# Swapping residues in an antibody Fv against phosphoribosyl-ATP pyrophosphatase

The surface this antibody Fv covers on phosphoribosyl-ATP pyrophosphatase, from a Nitrospirota bacterium, is mostly helical. It includes an acidic stretch, a small hydrophobic patch and a loop carrying an arginine. All structures and binding effects here come from computation, and none has been measured.

Target: MILDDLQAVIADRKDRPQARSYVSSLLAKGKDEILKKIGEEAIEVIVASKSGDRQQVVHEMADLWFHCMVLMPEDGVSHHDVFRELERRFNKKENRNE

Starting Fv: VH: QVQLQESGPGLVKPSETLSLTCTVSGGSINARKVHWGWIRQPPGKGLEWIGSIFHAGLTEYNPSLKSRVTISVDTSKNQFSLKMNSMTAADTAVYYCARRDTIRTPNFFELSHEVFQYWGQGTLVTVSS VL: QSALTQPPSVSGAPGQRVAISCTGSSANIGIGEDVHWYQQLPRTAPKLLIYGVDKRPSGVPDRFSGSQSGTSASLVITGLQPEDEADYFCQSTDIDTLTFVFGTGTKVTVL

The predicted pose of the binder on its target:
Amino acid sequence: MILDDLQAVIADRKDRPQARSYVSSLLAKGKDEILKKIGEEAIEVIVASKSGDRQQVVHEMADLWFHCMVLMPEDGVSHHDVFRELERRFNKKENRNE
Amino acid sequence: QVQLQESGPGLVKPSETLSLTCTVSGGSINARKVHWGWIRQPPGKGLEWIGSIFHAGLTEYNPSLKSRVTISVDTSKNQFSLKMNSMTAADTAVYYCARRDTIRTPNFFELSHEVFQYWGQGTLVTVSS
Amino acid sequence: QSALTQPPSVSGAPGQRVAISCTGSSANIGIGEDVHWYQQLPRTAPKLLIYGVDKRPSGVPDRFSGSQSGTSASLVITGLQPEDEADYFCQSTDIDTLTFVFGTGTKVTVL
């Protein structure tokens, strides 16, 4: 799965920082910079969708997903945690507030 | 093609607030993946980044100036602006507005480049009593 | 915030080669940052000359080239022309302060 491959590269760039690597650059700048990029890419998705440019929506959505994937290790989570949460909501009614 | 033009007073008294506006023509202030910035250059000296705005309120400021600076956008006029409080003689400089572009390759893992692609002509602001 | 250090001036005759250094630290040249270069003709705004260490925007002659090694970068002008007389600034991002930083500037004089 492409997200597994992406996670593996992100983990490698965290463990072995490389010059001229965007992932290494984001991680070196820190979590607040990653969070800022997520906000910016989310705005770009909105703009692309409102303009009706289908190909641009795909490009901006991929940018948003990428930056979310870079963030996840910094919060100690993975895309599999997100998938398990989505599967739980899809298959069963959530009832945890008792 | 995108053109930027600074406007505002050329003379500011000490302790007062500088207010500059940058008018964007030949393009939209809502252009994709750009930031609108302010950079200054004291006479005979180098360049200092003041701050930038990604439209609708995502701002970045030079930490050394952050307490005195506000950058804002007026999309209806295709303009962005700079306010800098508590001006001193050390703030005398040519003030440029600029568009910062992100140049990205298709490969997510290669470094993207943040460049100041388009600049205004600059406006001299003198702080004097 | 720290500046990137450049020689104050360099000179050369028409047709010669000049090089301009840009010296920084691991916080602003190295992991996470590429150096960009701007040309500033007298009484004009800076113009992007080289980005991403060695890439030329459309319209920039191939006599301008860039390189980067360790915490230093270099701009080289070959075949120096009278119109190359200008101030040149390097620029990067400081990853500790998240600030765009410019070099101290180099005046190129064509003799």

H: and L: mark the binder's heavy and light chains, and unprefixed residues belong to the target. Numbering is sequential along each chain. Each round is compared with the parent, the best design so far, and swaps carry forward only when they make a new parent.

## Round 1: H:E110→V + L:G32→L

H:E110 only grazes R20 and Y22, while L:G32 makes a backbone hydrogen bond to S25. The pair is predicted to be neutral. Valine stays peripheral. Leucine keeps the bond and rests against S24 and S25, and L:I31 shifts from P17 to A19 and R20, without evident gain.

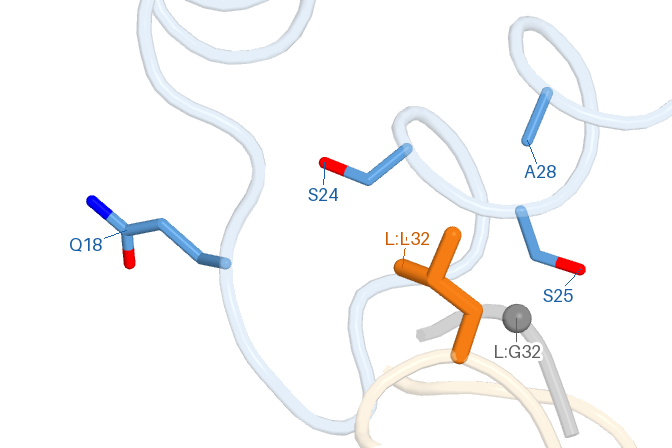
L:G32→L near S24 and S25, with the old side chain gray, the new one orange and target residues blue. Here and below, any dashes link polar atoms that lie close in one sampled model; the description keeps to bonds found in a majority of the models.

## Round 2: H:R104→A + H:E110→R + L:L98→N

H:R104 forms a salt bridge with E41, H:E110 skims R20 and Y22, and L:L98 lies against K29. The modelled interaction gets weaker. No reliable binding arrangement emerges, so contacts cannot explain why. Placing an arginine near R20 might cause repulsion, but no swap is isolated.

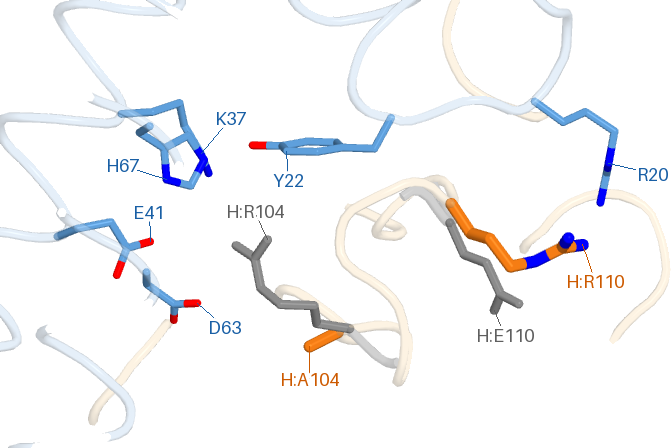
H:E110→R and H:R104→A with R20, Y22, E41 and D63.

## Round 3: H:R32→M + H:F54→N + H:F109→V

H:R32 bonds to Q56 and pairs with E60, and H:F54 covers E40, I43 and E44. H:F109 sits among L6, V9 and V23, its backbone bonded to that of Y22.

These swaps are predicted to diminish binding. Methionine spreads onto E44, V47 and A48 but cannot form a salt bridge. Valine keeps V9 and the Y22 bond, while asparagine hardly reaches E40. Uncovering I43 and the nonpolar stems of the glutamates plausibly contributes.

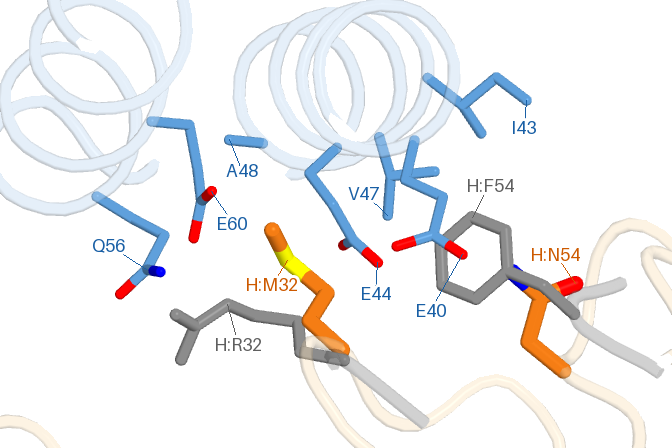
H:R32→M and H:F54→N with E40, I43, E44, Q56 and E60.

## Round 4: H:F109→P + H:E110→D + L:D34→Q

H:F109 occupies the hydrophobic patch, H:E110 is marginal, and L:D34 makes a salt bridge with R20. The combination is predicted to be deleterious. Glutamine touches R20 without pairing, and aspartate stays marginal. Proline largely leaves the patch and loses the Y22 bond. It has no backbone NH and restricts loop shape, making it a likely culprit.

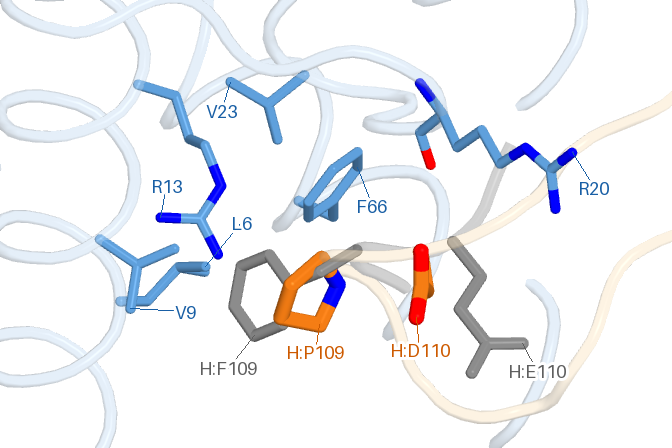
H:F109→P and H:E110→D with L6, V9, R20 and V23.

## Round 5: H:K33→R + H:F108→W

H:K33 pairs with E41, E60 and D63, and H:F108 contacts A62, D63 and F66. Predicted binding is essentially unchanged. Arginine keeps only the E60 salt bridge, plus a backbone bond to E44. Tryptophan retains A62 and F66 and donates a hydrogen bond to D63, so gains and losses may cancel.

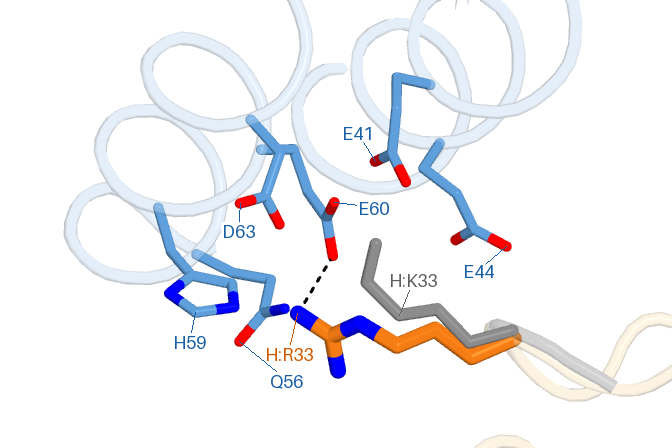
H:K33→R with E41, E44, E60 and D63.

## Round 6: H:F109→H + L:I31→L

H:F109 meets L6, V9 and V23, and L:I31 leans on P17. The modelled interaction weakens. The new leucine only brushes Q18 and A19. Histidine holds V9 alone, and the backbone bonds from H:109 to Y22 and from H:L111 to R20 disappear. A polar ring probably suits this greasy patch poorly and may unsettle the loop.

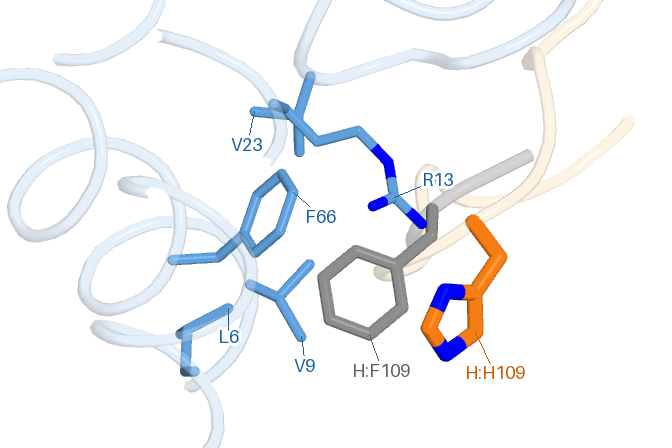
H:F109→H with L6, V9 and V23.

## Round 7: L:D34→N + L:I95→L

L:D34 pairs with R20, and L:I95 rests on A28 and K29. Together the swaps are predicted to diminish binding. Asparagine scarcely touches R20, and leucine loses A28. These changes are chemically modest, but the cost may come from loosening both sites with little in return.

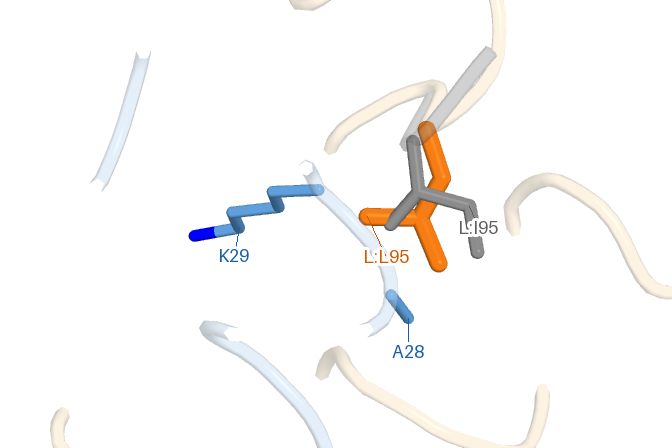
L:I95→L with A28 and K29.

## Round 8: H:F54→W + L:L98→I

H:F54 spans E40, I43 and E44, while L:L98 touches K29. The predicted effect is neutral. Tryptophan covers the same residues and isoleucine adds E33, though H:L111 loses its bond to R20. The helix face appears to accept a larger aromatic ring.

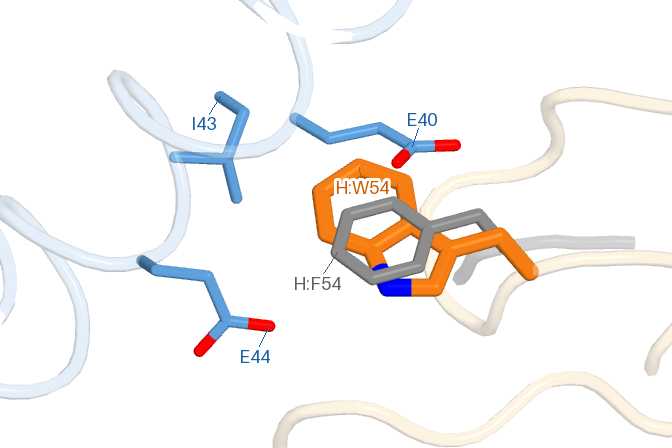
H:F54→W with E40, I43 and E44.

## Round 9: H:S112→R + L:I31→E

H:S112 hardly reaches Y22, and L:I31 contacts P17. The modelled interaction gets stronger, and this design becomes the parent.

Arginine lies along Y22 and forms a salt bridge with D63. The glutamate finds no stable partner, and L:G32 loses its bond to S25. A long cationic side chain suits a site with both an aromatic ring and an acid, so arginine is the likelier contributor, although neither swap is tested alone.

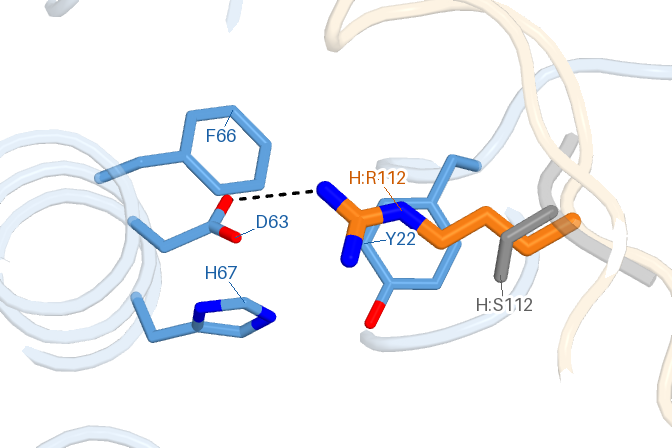
H:S112→R with Y22, D63, F66 and H67.

## Round 10: H:E60→D + H:E110→V

H:E60 pairs with K36 while sitting near the like-charged E33, and H:E110 remains at the fringe. Modelled binding holds steady. Aspartate preserves the salt bridge and avoids E33, and valine again makes little contact. Either acid seems able to serve K36.

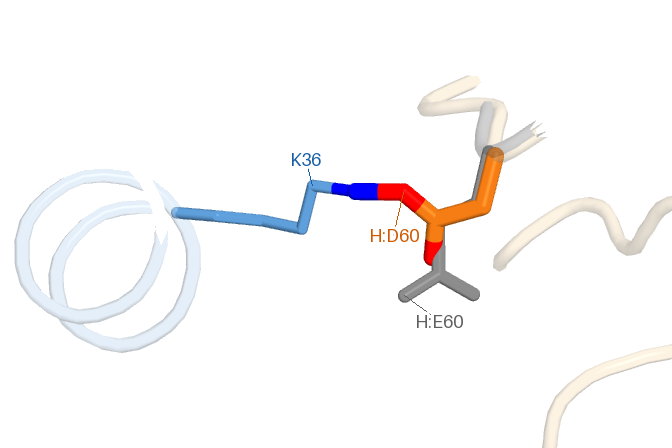
H:E60→D with K36.

## Round 11: H:R32→N + H:F54→R + H:F108→R

H:R32 touches V47 and A48 and bonds to Q56 and E60. H:F54 covers E40, I43 and E44, and H:F108 meets A62, D63 and F66.

The swaps are predicted to be severely deleterious, and no dependable docked structure remains to inspect. Arginine might seem suited to an acidic surface, but replacing both rings probably sacrifices nonpolar contact with I43 and F66.

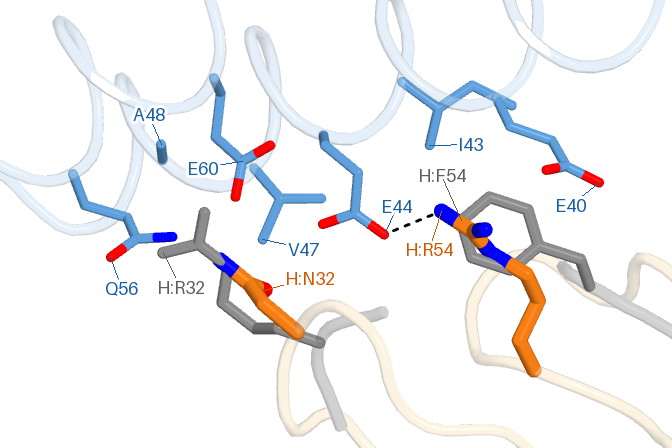
H:R32→N and H:F54→R with E40, I43, E44, Q56 and E60.

## Round 12: H:R32→K + H:E60→K + H:L111→Y

H:R32 engages V47, A48, Q56 and target E60. H:E60 pairs with K36, and H:L111 holds R20 by packing and a backbone bond. This set is predicted to diminish binding.

H:K32 retains only Q56, and H:K60 pairs with E33 but now lies against the positive K36. Tyrosine adds S25 without the backbone bond, and H:R112 loses D63. The lysines are plausible causes, since each gives up its predecessor's polar contacts.

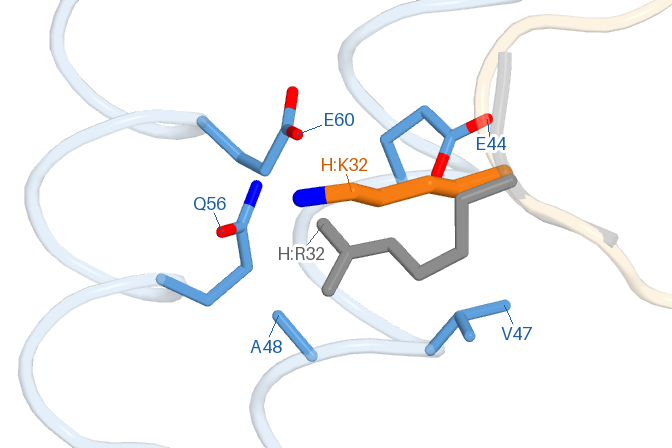
H:R32→K with V47, A48, Q56 and E60.

## Round 13: H:R104→M + L:L98→N

In this parent H:R104 pairs with D63, and L:L98 touches K29. The modelled interaction is about as strong as before. Methionine only skims H59, while asparagine trades K29 for a hydrogen bond to E33. The H:R104 salt bridge looks dispensable here, perhaps because H:R112 also serves D63.

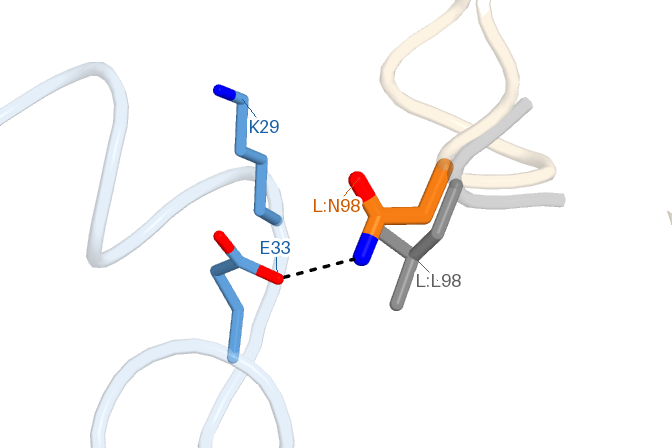
L:L98→N with K29 and E33.

## Round 14: H:F108→L + H:L111→Y

H:F108 contacts A62, D63 and F66, and H:L111 holds R20. The pair is predicted to be neutral. Leucine keeps only F66, while tyrosine retains the R20 backbone bond and adds S25. The salt bridges from H:R112 to D63 and L:E33 to K29 vanish. Nonpolar contact with F66 may be most of what H:108 must supply.

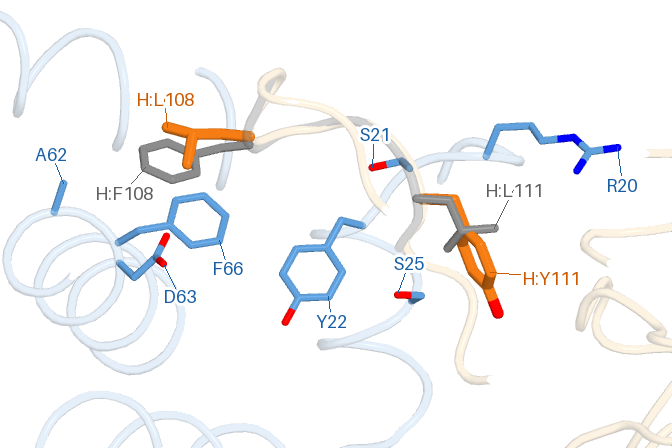
H:L111→Y and H:F108→L with R20, S25, D63 and F66.

## Round 15: H:L58→I + H:F109→L

H:L58 lies on E40 and I43. H:F109 contacts L6, V9 and V23 and bonds to the Y22 backbone. The swaps are predicted to boost binding, giving a new parent.

Isoleucine extends to K36. Leucine keeps V9 and the Y22 bond while giving up L6 and V23. Nearby, H:L111 gains S21 and H:F108 loses A62 and D63. The benefit may lie in the isoleucine's fit or a better-seated loop, but the contacts do not settle it.

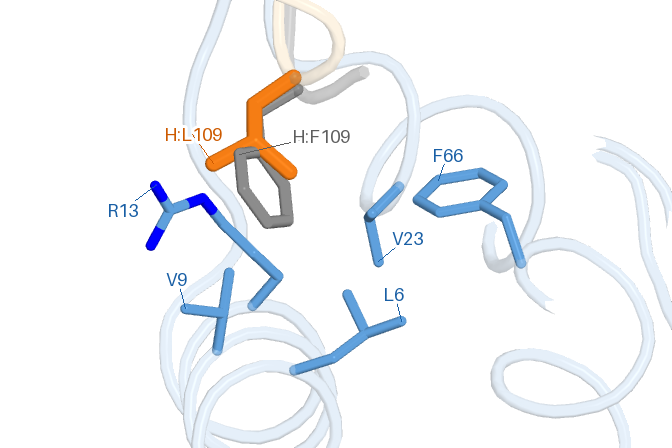
H:F109→L with L6, V9 and V23.

## Round 16: L:G32→L + L:D34→S + L:L98→V

L:G32 has no lasting contact in this parent, L:D34 pairs with R20, and L:L98 touches K29. The trio is predicted to be beneficial and becomes the parent.

L:L32 settles on S24 and S25 with a backbone bond to S25, and valine keeps K29. Serine replaces the R20 salt bridge with a hydrogen bond, and the backbones of L:G30 and L:E31 now bond to R20 too. This closer fit of the whole loop probably explains the gain. L:G32→L brought no benefit in its round 1 pairing, so context seems to matter.

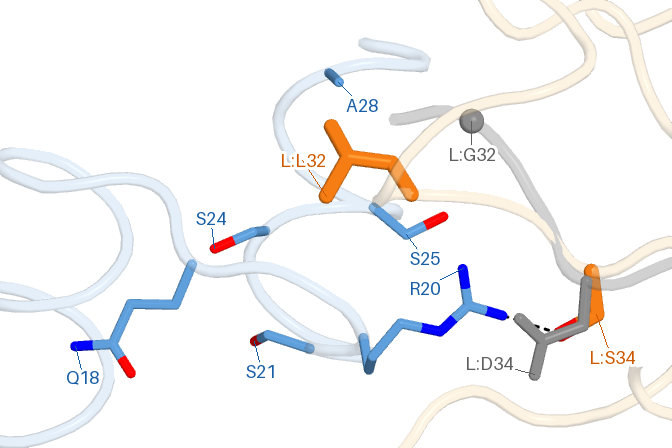
L:G32→L and L:D34→S with R20, S24 and S25.

## Round 17: H:R32→Y + L:V98→W

H:R32 now touches V47 and Q56 and bonds to S51, while L:V98 contacts K29. The modelled interaction gets weaker. Tyrosine keeps those partners and adds E44 and A48. Tryptophan bonds to the K29 backbone and reaches D32. These added contacts do not explain the decline.

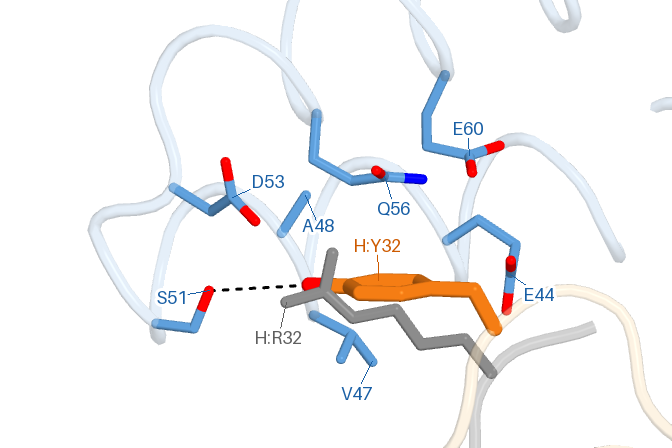
H:R32→Y with E44, V47, A48, S51 and Q56.

## Round 18: H:R32→Y + H:L111→R

H:R32 meets V47, S51 and Q56, and H:L111 lies against R20 and S21. Predicted binding barely moves. Tyrosine again spreads out, now bonding to the A48 backbone. Arginine keeps the R20 backbone bond despite the like charge, perhaps offset by a new salt bridge from L:E31 to R20. With tyrosine tolerated here, suspicion for round 17 falls on the tryptophan, though the partner swaps differ.

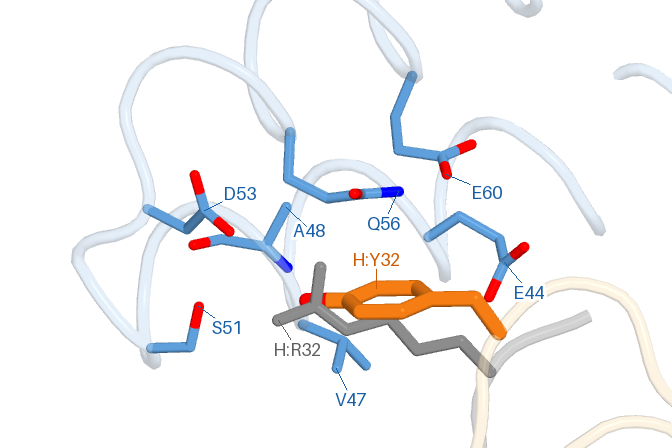
H:R32→Y with E44, V47, A48 and Q56.

## The overall best design

The round 16 design is the best, with a confidently modelled interface and far stronger predicted binding than the start. It carries H:L58→I + H:F109→L + H:S112→R + L:I31→E + L:G32→L + L:D34→S + L:L98→V.

Final Fv: VH: QVQLQESGPGLVKPSETLSLTCTVSGGSINARKVHWGWIRQPPGKGLEWIGSIFHAGITEYNPSLKSRVTISVDTSKNQFSLKMNSMTAADTAVYYCARRDTIRTPNFLELRHEVFQYWGQGTLVTVSS VL: QSALTQPPSVSGAPGQRVAISCTGSSANIGELESVHWYQQLPRTAPKLLIYGVDKRPSGVPDRFSGSQSGTSASLVITGLQPEDEADYFCQSTDIDTVTFVFGTGTKVTVL

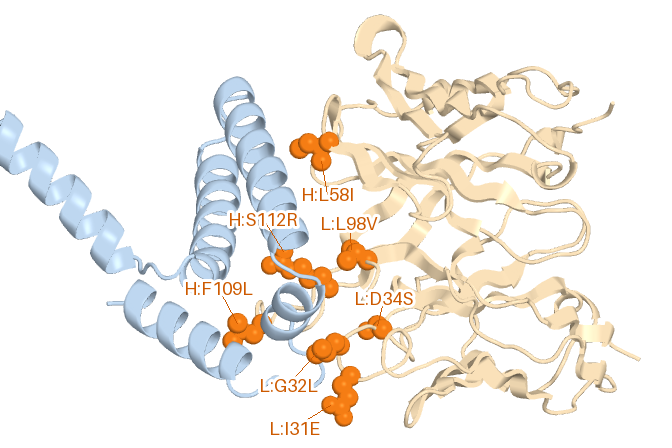
The final complex, with the target pale blue, the binder pale orange and side chains that differ from the start as orange spheres.

## What this target wants from a binder

On the acidic helices, the predictions favor charge together with nonpolar cover. H:K33 pairs with E60 and D63, H:H35 bonds to E40, and an acid at H:60 meets K36. An aromatic at H:54 and isoleucine at H:58 cover E40 and I43. Arginine at H:32 is never bettered.

In the heavy chain's third loop, they favor hydrophobic side chains at H:108 against F66 and H:109 against V9, with backbone bonds to Y22 and R20 intact. Arginine at H:112 lies on Y22, although its D63 salt bridge is absent from the final model.

On the light chain, they favor a loop fitted closely around R20, with serine at L:34 and leucine at L:32 over S24 and S25. L:I95 and a modest side chain at L:98 meet K29.

The swaps to avoid, judged only in combinations, are polar or charged replacements for H:F54 and H:F108, proline or histidine at H:109, charge reversal at H:60, amides at L:34, and possibly tryptophan at L:98. Extra contacts alone do not guarantee stronger predicted binding.